The target is a gamma-glutamylcyclotransferase family protein from Gammaproteobacteria.

Target sequence: MSRTLREQVFVYGTLRRGGSNHRLLRDARLLGAHRTDPVFAMLDVGPYPGVVNGGETAIQGEVYAVTPAQFRELDALEDYPRTYTRQRIATPWGEAWIYLYRPRGQRLPQVPTGDWFHSSRR

Starting nanobody, numbered sequentially along the chain: EVQLVESGGGLVQPGGSLTLSCAASGSTFSEYAIAWYRQAPGKKRELVAGMNPHGNPGLMDSVKGRFTISRDNAKNSVYLQMNSLRAEDTAVYYCAASLFDQPGENYWGQGTLVTVSS

In silico complex, binder last:
């Protein structure tokens, strides 16, 4: 039996289908769409969103199974652990990683729908 | 294609425990992700727990620490152990299966009722 299981990642911003960085996941296995428990806030960082703990927003996103190489590329894109950290959340496919933005003292606007591709952000 | 049958529901007092079973029939059960959902009267169906084919579990925050999900591929079964039950856990519980590499298609059981009441 393979001892290496693919990690699962929940993406909610530019990595989603139609997003500017989705190419990093083009060869990853999409497991499905998922909406989290409403325990977050989504911040508008400008060119991309940042999700933080401690709000009342459910986050809309997609879950992918990724290879170790793909996961390293995602960590690099997110500047983990400096710009984003990560934690696990439950999904229908088991636990998946969500990247969490580390705001550095600035108050950022919120995206109250929890969906970065809400109609105003084509 | 897979068929799913839930069992183990019933009436239980607050603080009690139940074990729900989801038995699958059909070939290739070991390739399916299995999830438990629940639907209380007047509410939308919500995810409770999920598990990929390799045994990676995920529990929603509302049940973490109280519920456990497990699978036994030799018996084509997934189990939801529910401890420290509360009135808000009252719902019809459904298991659902999807192929790990084929998004968007779920197979559903008929549901089993769990009632938590004094």
């Amino acid at each position: 039996m393979s001892r290496t299981l693919r990690e699962q990642v929940f993406v909610y911003g530019t990595l989603r289908r139609g997003g500017s960085n989705h190419r990093l996941l083009r060869d990853a296995r999409l497991l499905g769409a998922h909406r989290t428990d409403p325990v977050f806030a989504m911040l508008d960082v400008g060119p991309y969103p940042g999700v933080v703990n401690g709000g009342e927003t459910a986050i809309q996103g997609e879950v992918y199974a990724v290879t170790p190489a793909q996961f390293r590329e995602l960590d690099a894109l997110e500047d983990y652990p400096r710009t984003y950290t990560r934690q696990r959340i439950a999904t229908p496919w088991g636990e998946a990683w969500i990247y969490l933005y580390r705001p550095r003292g600035q108050r950022l606007p919120q995206v109250p729908t929890g969906d970065w591709f809400h109609s105003s952000r084509r | 294609e897979v068929q799913l049958v839930e069992s183990g529901g019933g009436l239980v007092q607050p603080g009690g425990s139940l074990t729900l079973s989801c038995a699958a029939s059909g070939s290739t059960f070991s390739e399916y992700a299995i999830a438990w959902y629940r639907q209380a009267p007047g509410k939308k169906r919500e995810l409770v727990a999920g598990m990929n084919p390799h045994g990676n579990p995920g529990l929603m925050d509302s049940v973490k620490g109280r519920f456990t999900i497990s699978r036994d591929n030799a018996k084509n079964s997934v189990y939801l152990q529910m401890n420290s039950l509360r009135a808000e856990d009252t719902a019809v519980y459904y298991c659902a299966a999807s192929l790990f590499d084929q998004p968007g298609e779920n197979y559903w059981g008929q549901g089993t009722l769990v009632t938590v009441s004094s």

All structures and outcomes here come from computed predictions, not from measurements.

The first step, Ala35Leu in CDR1, makes predicted binding much weaker. The binder's Ala35 rests against target Pro92, while the leucine variant has no reliable pose. The likely reason is that this spot fits a methyl group and little more.

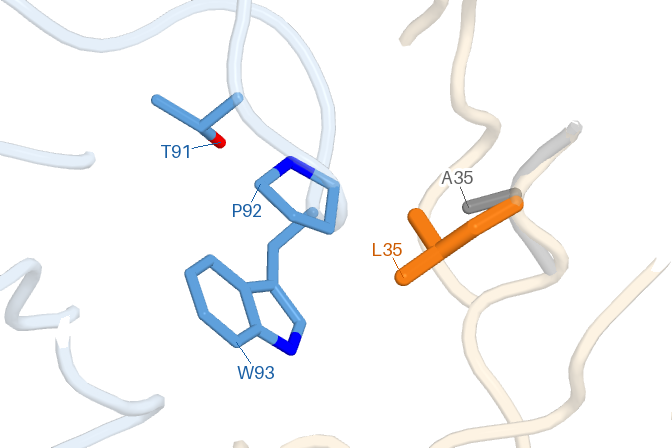
Ala35Leu on the earlier pose, with the old side chain gray, the new one orange, and target Thr91, Pro92 and Trp93 blue. In every panel, a dashed line is a polar contact in that particular model; some don't hold up in repeat predictions, and the text doesn't count them.

With Gly50Arg/His54Val/Leu59Phe/Asp101Asn, predicted binding is also far weaker. In the starting design, His54 in CDR2 leans on target Leu5, and Asp101 in CDR3 forms a salt bridge with target Arg29. The variant cannot be placed confidently. Asparagine removes the charge, and arginine may crowd target Thr91, Pro92 and Gly94, but neither effect is isolated.

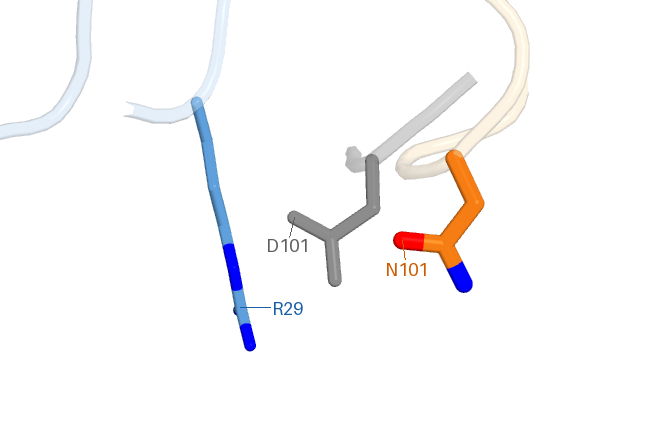
Asp101Asn on the earlier pose, beside target Arg29.

Ile34Leu/Gly50Ser/Asn56Ser/Gly58Leu greatly weakens predicted binding. All the original residues lightly brush the target between Ala90 and Glu95, and no convincing complex emerges once they change. The glycines may be what lets CDR2 lie so close.

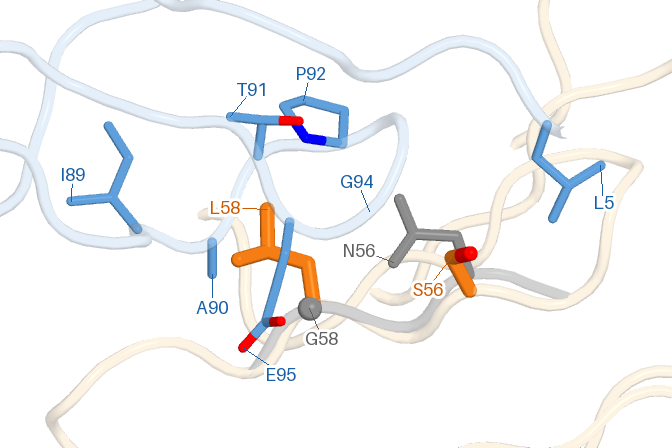
Gly58Leu and Asn56Ser on the earlier pose, near target Ala90, Gly94 and Glu95.

Met51Ile/Asn52Thr/His54Glu/Leu59Tyr, all in CDR2, gives much weaker predicted binding, so the starting design remains the current lead. Its Asn52 hydrogen-bonds to target Gln8, which a shorter, branched threonine might not reach. Without a trustworthy pose, that remains a guess.

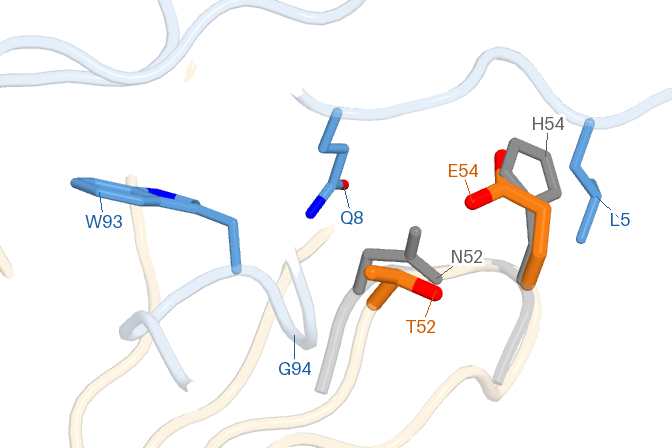
Asn52Thr and His54Glu on the earlier pose, near target Leu5 and Gln8.

His54Glu alone makes predicted binding stronger and becomes the current lead. The histidine's contact with target Leu5 disappears, and glutamate finds no lasting partner. Elsewhere, binder Met51 gains a backbone hydrogen bond with target Pro92, while binder Asp101 loses its salt bridge. The benefit may be indirect, through the way CDR2 settles. It also suggests that the previous step's loss involves its other mutations.

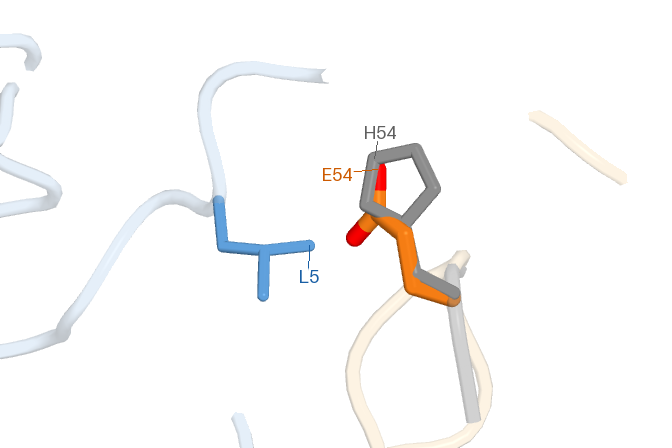
His54Glu beside target Leu5.

Adding Asn56His/Pro103Leu leaves predicted binding weaker than the current lead's. In CDR2, histidine keeps the asparagine's hydrogen bond to the backbone of target Glu95 and adds packing there and on Gly94. In CDR3, leucine sits against target Leu30, as proline does. The contacts don't explain the drop, and neither mutation is kept.

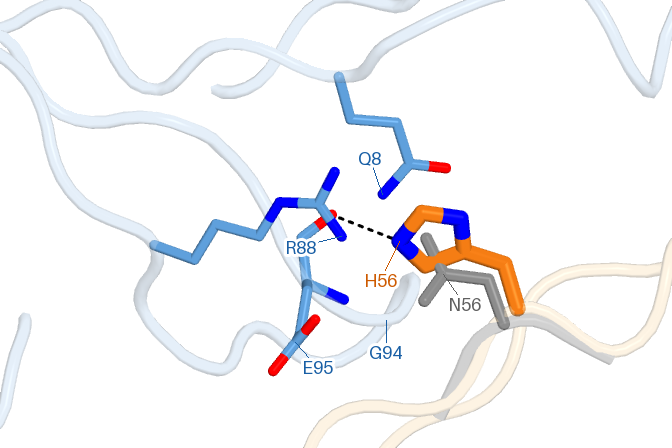
Asn56His near target Gly94 and Glu95.

Next comes Leu99Asp/Glu105Pro in CDR3, and predicted binding is much stronger, so both mutations carry forward. Position 99 has no stable target contact before or after, while Pro105 grazes target Pro92 and Trp93, which the glutamate does not engage.

More happens around them. Binder Gly104 gains a backbone hydrogen bond with target Leu31, and binder Phe100 and Glu54 now pack against target Trp93 and Thr4, respectively. Hydrogen bonds from binder Met51, Asn52 and Asn56 are lost. Proline restricts the backbone and may shape CDR3 for pairing with the target strand, though Asp99 could contribute too.

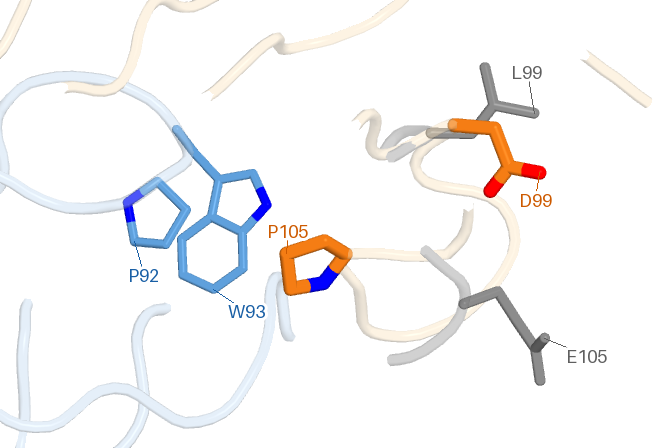
Glu105Pro and Leu99Asp with target Pro92 and Trp93, the old binder laid onto the new pose.

Glu31Asp/Glu54Asp/Pro57Ala/Phe100Pro strengthens predicted binding again and becomes the current lead. Binder position 31 still has no steady contact, Asp54 trades packing on target Thr4 for a light touch on Arg3, and position 57 still skims target Gly94 and Glu95. Pro100 gives up the phenylalanine's packing on target Arg29, Leu31 and Trp93, along with a backbone hydrogen bond to Arg29.

Meanwhile, binder Asn52 regains its bond to target Gln8 and pairs backbone to backbone with Trp93, which may outweigh those losses. Binder Asp61 loses both a hydrogen bond and a like-charge encounter with target Asp37, though binder Glu46 now comes close to that acid. No single mutation can take the credit.

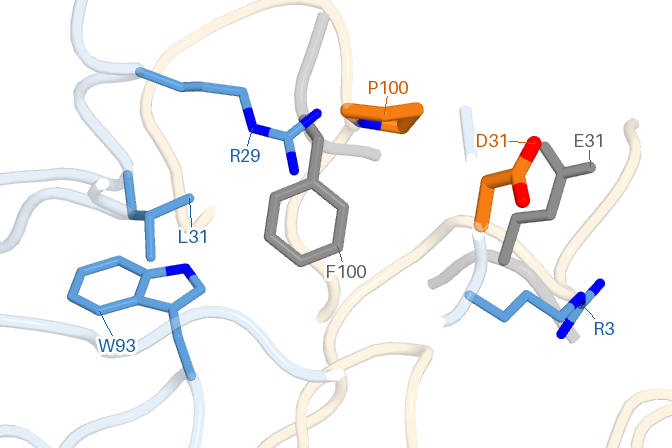
Phe100Pro and Glu31Asp with target Arg3, Arg29, Leu31 and Trp93.

After Gly50Ser/Pro103Met, predicted binding is far weaker. Both residues actually gain contacts: serine hydrogen-bonds to the backbone of target Thr91 and Gly94 and presses on Pro92, while methionine reaches target Gly32 as well as Leu30. However, binder Asn52 loses its backbone bond to target Trp93, and binder Asn56 stops packing on target Glu95. The new contacts may come at the expense of better ones.

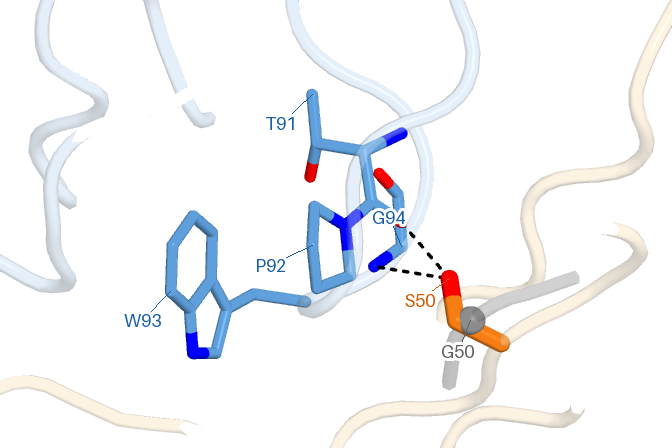
Gly50Ser beside target Thr91, Pro92, Trp93 and Gly94.

Met51Ile/Asn52Ser/Ser98Asn/Pro105Leu gives weaker predicted binding. Position 51 stays marginal, and Asn98 preserves the serine's hydrogen bond and packing with target Trp93. The likelier costs are Ser52, which loses the bonds to target Gln8 and Trp93, and Leu105, which loses the proline's packing on that tryptophan.

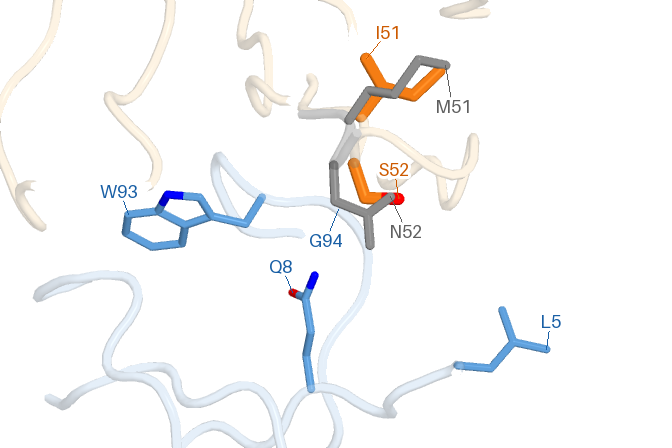
Asn52Ser and Met51Ile near target Gln8, Trp93 and Gly94.

Gly50Ile/Asn52Met/Asn56Leu/Pro103Thr weakens predicted binding sharply. The nanobody adopts a different pose, with its new CDR2 side chains gathered around target Leu5, Arg29 and Leu31. Binder position 103 leaves target Leu30 to hydrogen-bond with Gln60. Hydrophobic side chains cannot reproduce the asparagines' hydrogen bonds, which, together with bulk at position 50, may explain the move.

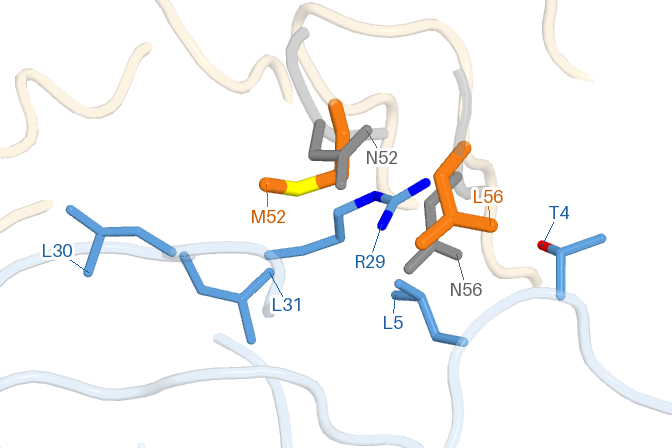
Asn56Leu and Asn52Met near target Leu5, Arg29 and Leu31, the old binder laid onto the new pose.

For Met51Ile/Asp54Glu/Ala57Pro/Pro105Leu, predicted binding is much weaker. Positions 51 and 57 keep their faint contacts, position 54 leaves target Arg3, and Leu105 again fails to engage target Trp93. The pose shifts, costing binder Asn52 its backbone bond and binder Asn56 its packing on target Gly94. This fits a role for Pro105, although Met51Ile accompanies its replacement both times.

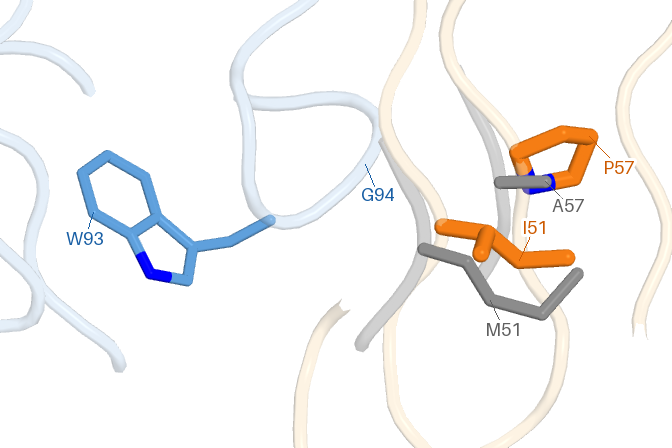
Met51Ile and Ala57Pro beside target Trp93 and Gly94.

Ala35Gly/Asp54Gly/Ala57Leu/Gly58Thr makes predicted binding far weaker, and no dependable pose results. Gly35 lacks the methyl group that meets target Pro92, while Leu57 and Thr58 add bulk near target Gly94 and Glu95. Either change could hurt, as could the flexibility of the new glycines.

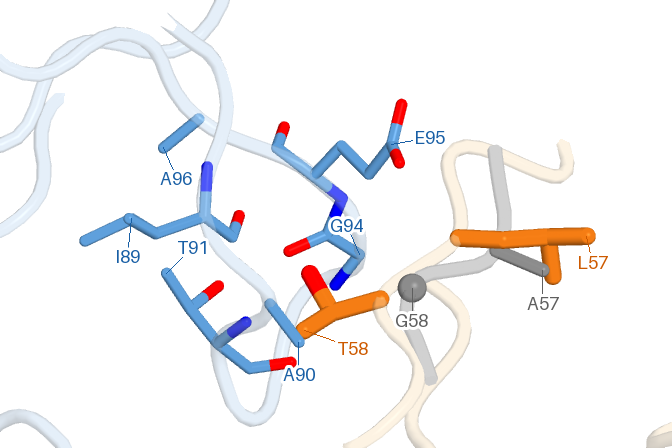
Gly58Thr and Ala57Leu on the earlier pose, near target Ala90, Gly94 and Glu95.

The single CDR1 mutation Ala33Tyr yields much weaker predicted binding. The binder's alanine sits against target Trp93, whereas tyrosine only grazes the target's own Pro103 in a shifted pose. Binder Asn52 also loses its hydrogen bonds. The ring probably cannot fit beside the tryptophan and displaces the nanobody.

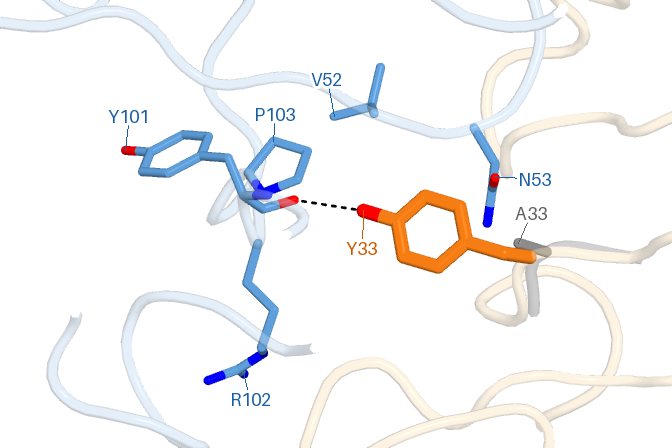
Ala33Tyr near target Tyr101, Arg102 and Pro103, the old binder laid onto the new pose.

With Asn56Ile/Gly58Gln/Ser98Met/Pro103Trp, predicted binding is again far weaker. In the current lead, Asn56 and Ser98 hydrogen-bond to target Glu95 and Trp93, respectively, and Pro103 lies against target Leu30. The variant has no credible pose, but lost polar groups and added bulk are both plausible causes.

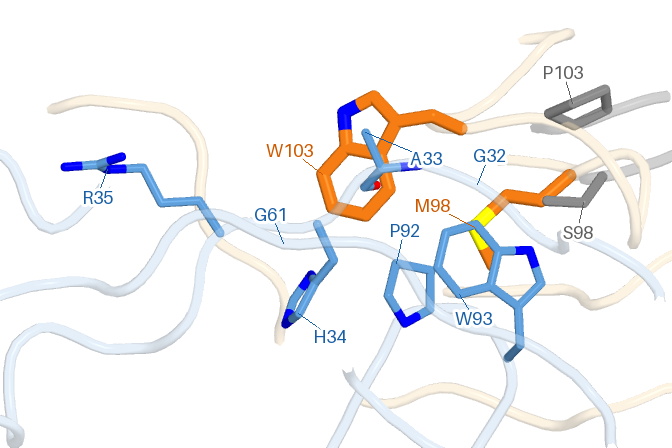
Pro103Trp and Ser98Met on the earlier pose, near target Gly32, His34 and Trp93.

Ala35Met/Asn52Tyr/Ser98Phe/Pro103Ser greatly weakens predicted binding, and the complex cannot be modelled with confidence. Large side chains replace compact ones facing target Pro92, Gln8 and Trp93. Crowding seems likely, in line with Ala35Leu.

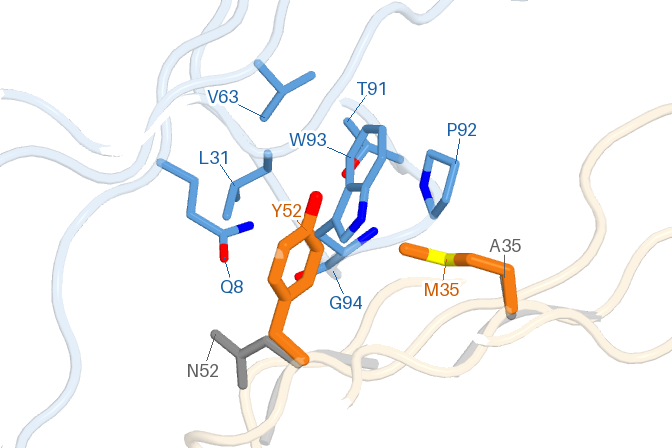
Asn52Tyr and Ala35Met on the earlier pose, near target Gln8, Pro92 and Trp93.

The best design overall carries Glu31Asp/His54Asp/Pro57Ala/Leu99Asp/Phe100Pro/Glu105Pro. Its interface is modelled confidently, and its predicted binding is much stronger than the starting design's.

Final sequence: EVQLVESGGGLVQPGGSLTLSCAASGSTFSDYAIAWYRQAPGKKRELVAGMNPDGNAGLMDSVKGRFTISRDNAKNSVYLQMNSLRAEDTAVYYCAASDPDQPGPNYWGQGTLVTVSS

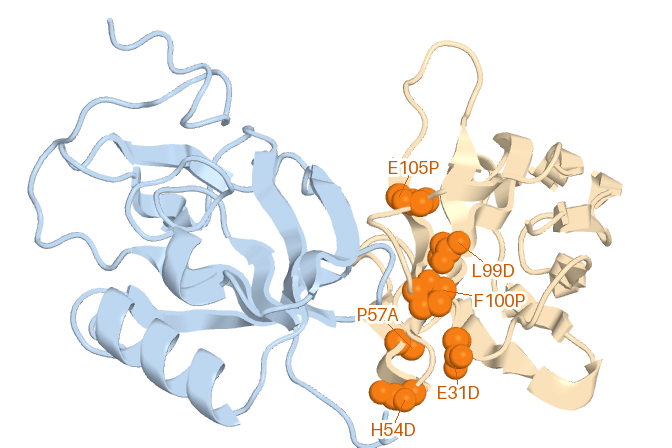
The final complex, with the target pale blue, the binder pale orange, and side chains that differ from the start as orange spheres.

Against this target, the predictions favor compact side chains fitted around its Thr91 to Gly94 loop. On the binder, that means alanines at 33 and 35 against target Trp93 and Pro92, plus a small polar residue at 98 and proline at 105, both meeting Trp93. They favor asparagine at 52 for hydrogen bonds with target Gln8 and Trp93, and at 56 for the backbone of target Glu95. In CDR3, Pro103 covers target Leu30 and Gly104 pairs with target Leu31, while framework Leu47 and Met60 add hydrophobic packing around target Ala90.

The clearest thing the predictions disfavor is bulk at binder positions 33 and 35. Replacing the binder's Gly50, Gly58, Asn52, Asn56, Pro103 or Pro105 also goes with weaker predicted binding, though that evidence comes only from combined mutations. Extra contacts appear to be worth little when they disturb the backbone hydrogen bonds already in place.